A tyrosine on one strand of the sporulation protein YqfC from Eubacterium lay in the middle of this site, where all three CDRs of the starting nanobody reached it. All the structures and outcomes here were computed, with predicted complexes judged at their interface, and none was measured.

Target sequence, possibly one domain of the protein: MKVNIDSVLRNLDLPSDVVEYFPKISIISNLRLLIENHKGIKLYTEKEIIVKCKKFNIEISGSELFIREITDEYIYIFGIVENIKYSMWE

Starting nanobody: QVQLVESGGGPVEAGGSLRLSCAASGRIRRNHVFAWFRQAPGKEREFLSVLLYNGSLTSIADSVKGRFTMSRDPAKITVYLQMNGLKPEDTAVYYCAAAARFDLDKYYKPSLYSDWGQGTQVTVSS

Computed backbone of the complex, before any changes:
């Protein structure tokens, strides 16, 4: 199922140049993650997915992790999520 | 483990086209990636392209960008390499490879891939 993220973003009062740079994570329980405004995948295993963003990476750790869907706008991750960590690119 | 069988190689004249196929079988998981490499005589294996099996992530080497395209058949566990505008410099053995992981820093390295086909020869005559 695809969510119309653009309609949600139109209602945010953000600096005009920031919306396209802000990653957004939506979480349902420990089972589903939607990540918007990504810059791609750095690492993808069943136990760890690292998503690149403009200013940091989002590191998802867990088990049975898989990418249900990925587009230029979002990544939808399924599995059992145990940890979500932000890390700076080094 | 994944078994890989390449086909579609052979002789072709410069400027021509070929489509290579790689039939995959065995235990294929949702995080599997498939890649094409080639090896010309006396050279190291060269990365050409990678595709996440669900079709959602692809990359292609700059040296063949615009001429080669990787794709998949969702009805079969088969990946393809479409090669257009072939040059004598493209003469090589072409290999299909698979790994149960993607790594942005390593996807172009043969060492990431645990399963390999036997290769198919492509010979481009001038």

Numbering runs sequentially along each chain, without an antibody scheme. The tyrosine was target Y44, and binder N31 and L52 rested against it. In CDR3, F102 and L104 made backbone-to-backbone hydrogen bonds with target Y44 and K42, respectively, while D105 formed a salt bridge with K42.

Round 1 tried L52Y in CDR2. The binder bearing it was predicted to underperform the starting design, which remained the incumbent. The leucine had leaned on target Y44, whereas the variant could not be placed reliably on the target. A longer, rigid aromatic side chain may not have fitted beside the target's own ring.

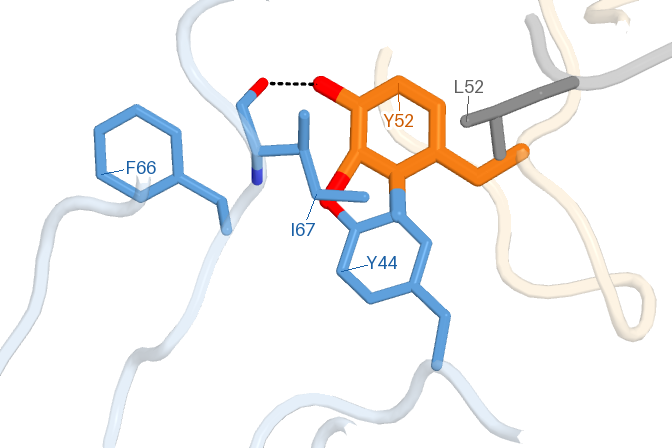
L52Y near target Y44, F66 and I67, with the old side chain in gray, the new one in orange and target residues in blue. Only one of the repeated predictions is pictured each time, with dashes for its possible hydrogen bonds; the text goes by what most predictions agree on, which may be fewer bonds.

Round 2 combined R29Y in CDR1 with L52E in CDR2. Binding was expected to fall far below the incumbent's, and no dependable pose emerged. R29Y removed the charge that had paired with target E46, and L52E put a carboxylate where leucine had covered target Y44. Either could have been costly, but their effects were not separated.

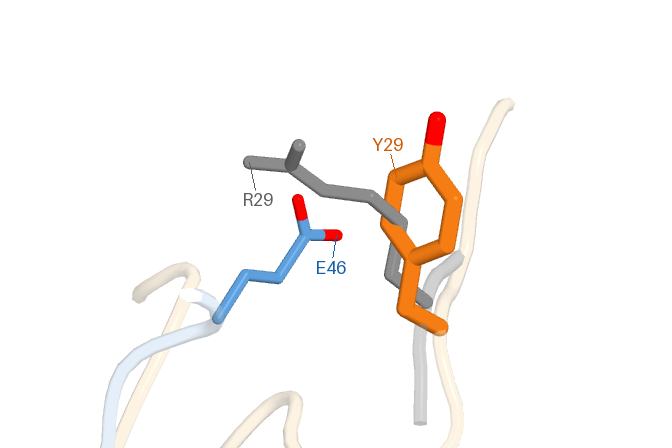
R29Y beside target E46, with the variant laid onto the earlier design's pose.

Round 3 introduced A100R and F102Y in CDR3. When they were modeled, the complex was stabilized, and this variant became the incumbent. A100 had made no consistent contact, but the long, positive arginine reached target E46 and formed a salt bridge. Y102 kept the phenylalanine's contact with target I41 and its backbone bond to Y44, and also settled against Y44. Both additions looked useful, so neither mutation could take sole credit.

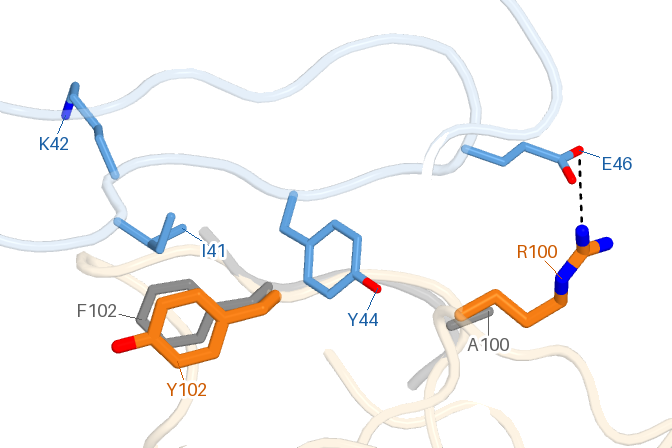
A100R and F102Y with target I41, K42, Y44 and E46.

Round 4 tested Y102L in CDR3. Predicted affinity declined sharply, so the tyrosine stayed. Its ring had spanned target I41 and Y44, and the leucine variant had no trustworthy placement. Leucine is hydrophobic too, but it probably could not replace that broad, flat surface.

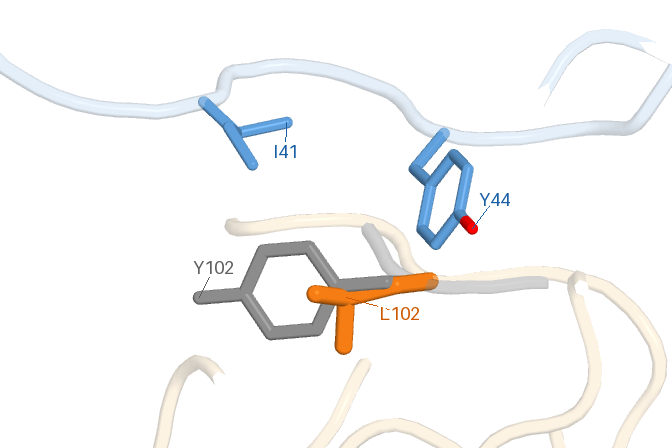
Y102L with target I41 and Y44.

Round 5 changed the neighboring residue with R101I. This binder was predicted to trail the incumbent by a wide margin. R101 had lain against target T45, while the variant's position was uncertain. A short, beta-branched side chain might have lacked the reach or disturbed the loop next to its backbone pairing with the target.

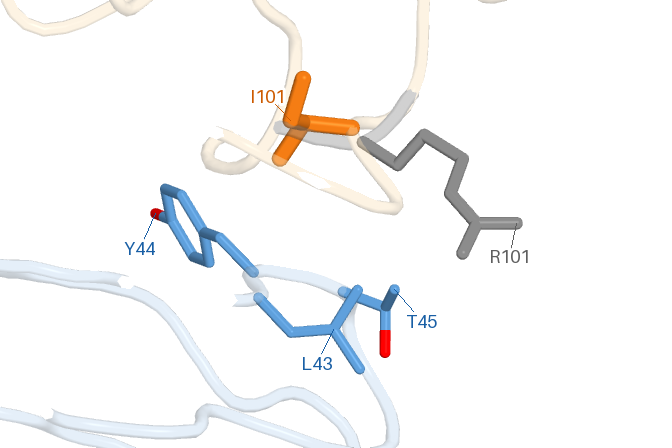
R101I alongside target L43, Y44 and T45.

Round 6 moved to CDR1 with R30S. Binding was expected to decrease greatly relative to the incumbent. R30 had contacted target F66 and made a backbone hydrogen bond to target Y44, but with serine no convincing complex formed in the model. Arginine's long side chain can lie across an aromatic ring, and serine was probably too small to do so.

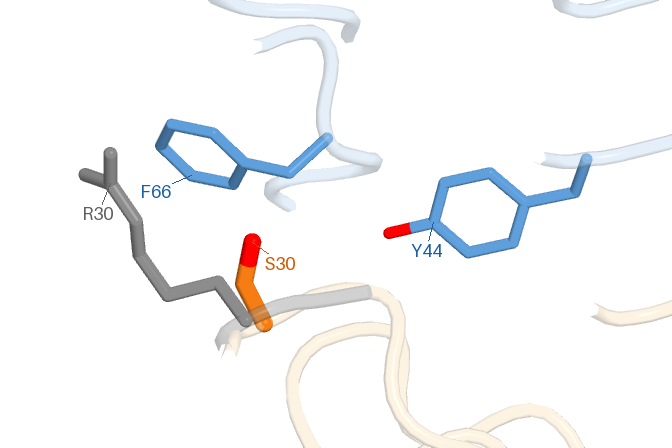
R30S near target Y44 and F66, with the variant overlaid on the earlier design's pose.

Round 7 tried R101Y in CDR3. The modeled complex was destabilized, and R101 was retained. The tyrosine kept the contact with target T45 and added L43, while binder R29 and N31 gained contacts with target E46 and T45, respectively. However, the salt bridge from binder R100 to target E46 disappeared. That loss, or the removal of R101's own charge, may have outweighed the extra packing.

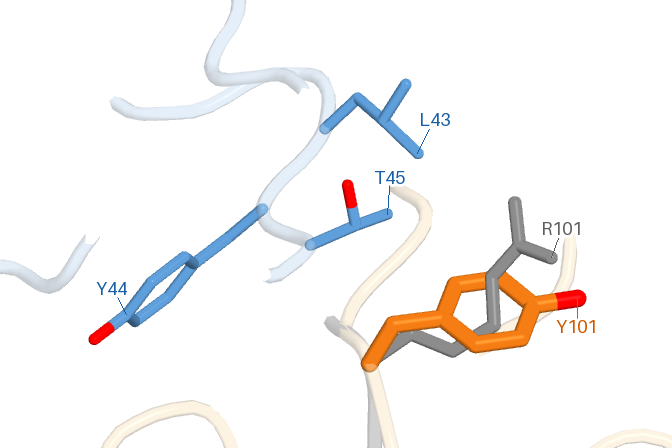
R101Y alongside target L43, Y44 and T45.

Round 8 reversed a charge in CDR3 with K106E. Predicted affinity improved, and the mutation joined A100R and F102Y in the incumbent. Neither lysine nor glutamate consistently touched the target, so the contacts did not explain the gain. A longer-range electrostatic effect or a change in the loop's preferred shape was possible.

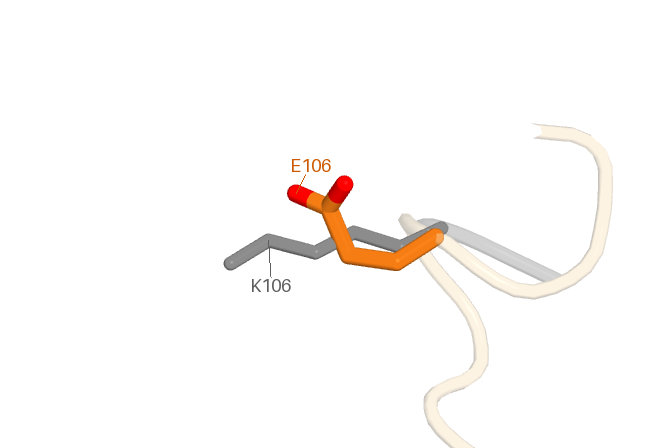
K106E, with no target residue close enough to be drawn.

Round 9 tested T58L in CDR2. The binder bearing it was predicted to outperform the incumbent and replaced it. Threonine had had no stable contact, and leucine only grazed target I41. Elsewhere, binder V33 came against target Y44 and binder L52 reached target I67, while binder N54 lost its hydrogen bond to the I67 backbone. The benefit may therefore have been indirect, through snugger hydrophobic packing nearby.

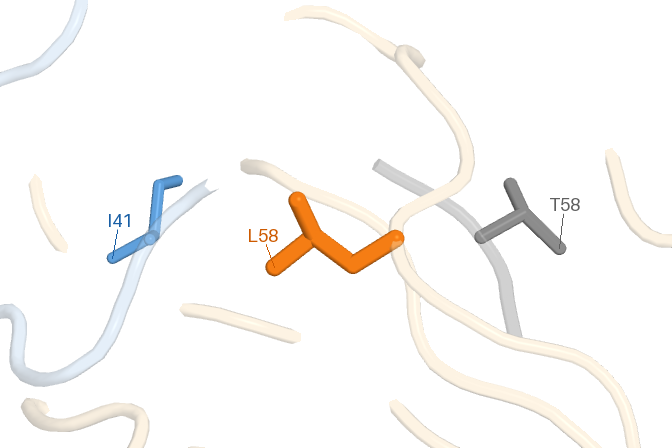
T58L near target I41.

Round 10 made the CDR3 mutation L104I. Binding was expected to stay about level, and the incumbent kept its leucine. Isoleucine preserved the backbone bond and packing with target K42 but no longer reached target K52, and binder D105 lost its salt bridge to K42. This suggested that those outlying contacts were dispensable, at least while the backbone pairing held.

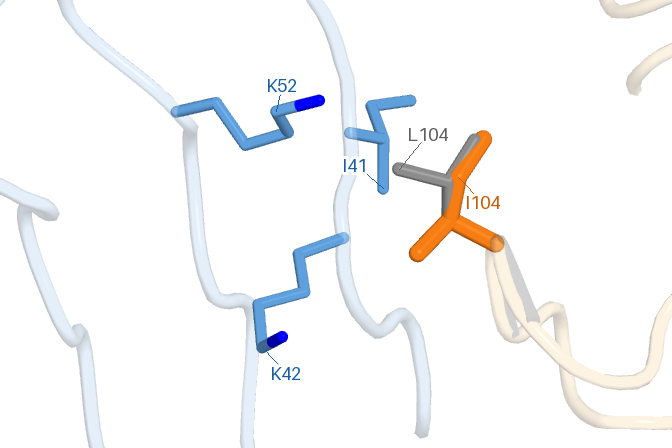
L104I with target I41, K42 and K52.

Round 11 paired L52Y with N54W in CDR2. When they were modeled, the complex was strongly destabilized. In the incumbent, L52 nestled among target Y44, I67 and I70, and N54 hydrogen-bonded to the backbone of target R68. The variant could not be positioned with confidence. Two larger rings plausibly crowded this patch, although L52Y had already hurt alone and the tryptophan's share was unknown.

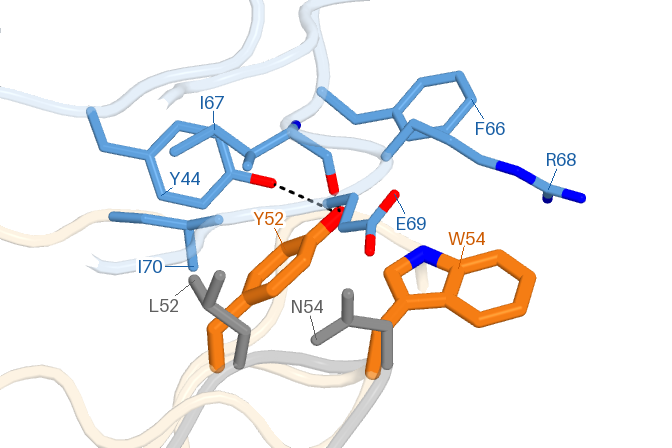
L52Y and N54W with target Y44, F66, I67, R68, E69 and I70.

Round 12 revisited Y102L, now with K106E and T58L present. Predicted affinity declined, and the tyrosine again stayed. This time there was an interpretable pose, in which leucine kept the backbone bond and packing with target Y44 but lost target I41. The salt bridge from binder D105 to target K42 also went. Since that bridge had vanished without evident cost in round 10, the missing ring seemed the likelier cause.

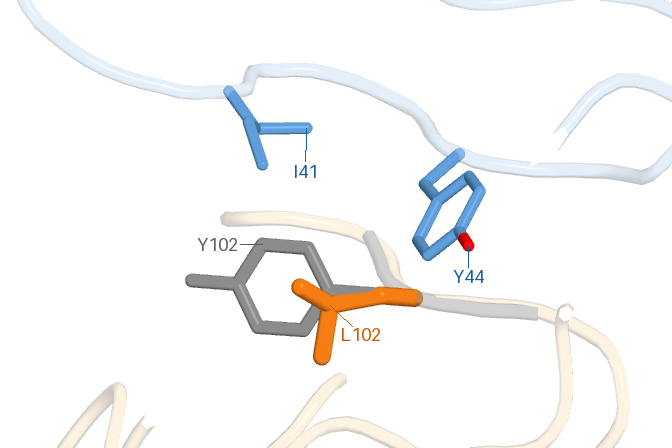
Y102L beside target I41 and Y44.

Round 13 put N31K into CDR1. This binder was predicted to fall far short of the incumbent. Asparagine had sat against target Y44 and F66, whereas lysine turned to target E46 and formed a salt bridge. Binder R100 lost its own bridge to E46, and binder V33 left Y44. New hydrogen bonds from binder R30 to target Y44 and from binder Y53 to the target I67 backbone did not compensate. The lysine apparently gave up useful packing to compete for an acid that already had a partner.

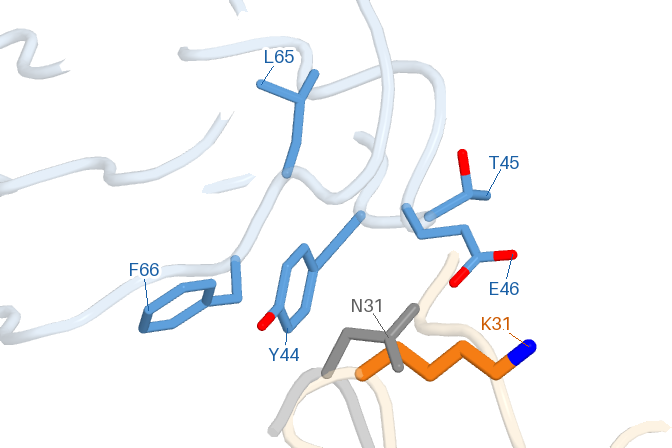
N31K with target Y44, T45, E46, L65 and F66.

Round 14 combined R30S and N31V in CDR1. Binding was expected to drop steeply relative to the incumbent. Both original residues had contacted target F66, but serine made no lasting contact, and valine only brushed F66 and no longer met Y44. The binder shifted, separating its V33 from target Y44 and its L104 from target K52. R30S had been very damaging alone, so valine's contribution could not be judged.

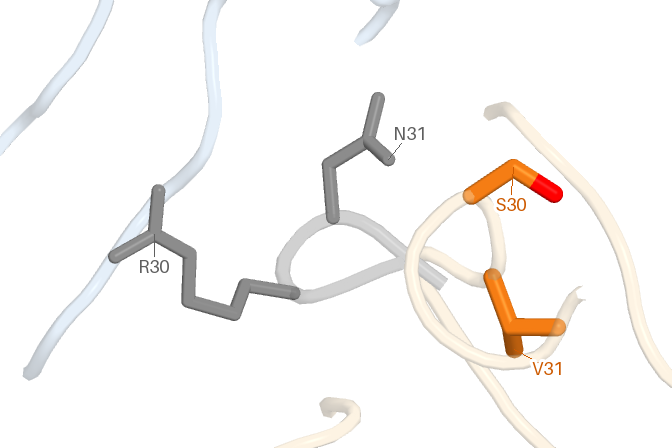
R30S and N31V, with the old binder laid onto the new pose and no target residue near enough to be drawn.

Round 15 tried D103N in CDR3. The modeled complex was greatly destabilized, and the aspartate stayed. Both side chains lay against target L43, so the contacts offered no explanation. Because the two are nearly the same size, the negative charge may have mattered, perhaps by helping to hold the loop in shape.

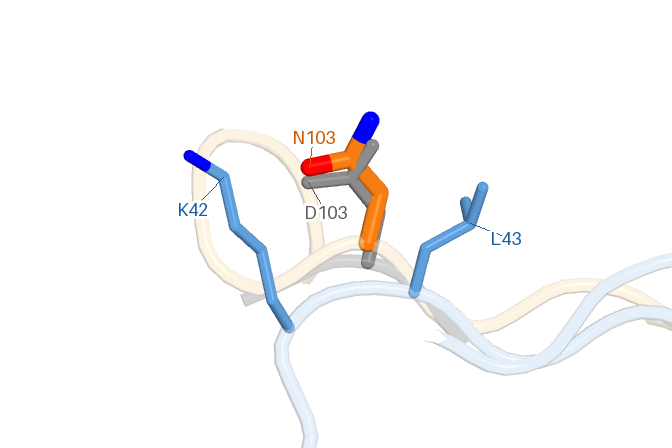
D103N next to target K42 and L43.

Round 16 combined L52Y in CDR2 with R101L in CDR3. Predicted affinity declined heavily, and the incumbent stood. L52 had fitted against target Y44, I67 and I70, while R101 by then only skimmed target L43, Y44 and T45. The variant gave no reliable pose to compare. The result agreed with earlier losses at both positions, without showing how much came from R101L.

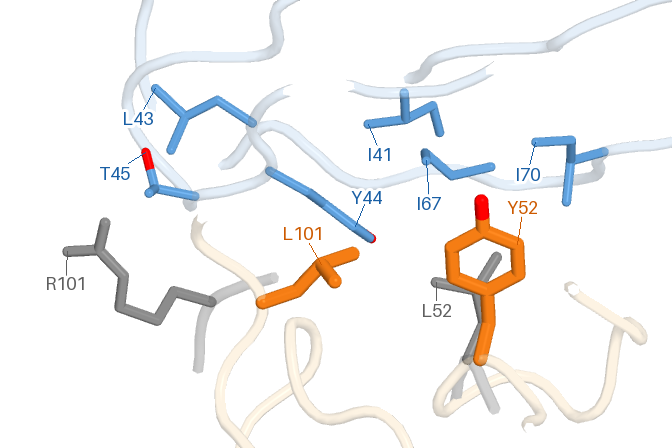
L52Y and R101L with target I41, L43, Y44, T45, I67 and I70.

The best design overall was the incumbent from round 9, carrying T58L, A100R, F102Y and K106E. It was predicted to bind far better than the starting nanobody, with a confidently modeled interface.

Final sequence: QVQLVESGGGPVEAGGSLRLSCAASGRIRRNHVFAWFRQAPGKEREFLSVLLYNGSLLSIADSVKGRFTMSRDPAKITVYLQMNGLKPEDTAVYYCAAARRYDLDEYYKPSLYSDWGQGTQVTVSS

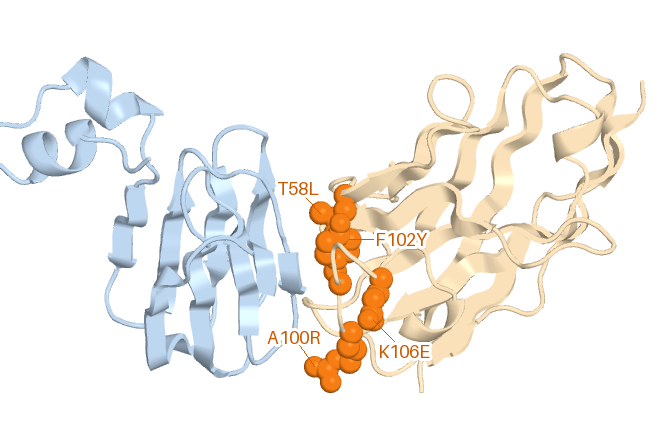
The whole final complex, with the target in pale blue, the binder in pale orange and the side chains that differ from the start as orange spheres.

The predictions favored a binder that paired its CDR3 backbone with target K42 and Y44 and surrounded Y44 with side chains. In CDR3, that meant an aromatic residue at 102 spanning target I41 and Y44, aspartate at 103, and leucine or isoleucine at 104. Arginine was preferred at 101, and arginine at 100 supplied a partner for target E46, although its benefit was seen only together with F102Y. In CDR1, the favored set was a long arginine at 30 against target F66, a compact asparagine at 31 against Y44 and F66, and valine at 33 against Y44. In CDR2, leucine at 52 suited the hydrophobic patch of target Y44, I67 and I70, with asparagine at 54 bonding to the target backbone. Binder L58 and E106 helped despite little or no direct contact.

The changes to avoid, according to the models, were tyrosine at binder position 52, serine at 30, a lysine at 31 competing for target E46, isoleucine or tyrosine at 101, leucine in place of the ring at 102, and a neutral amide at 103.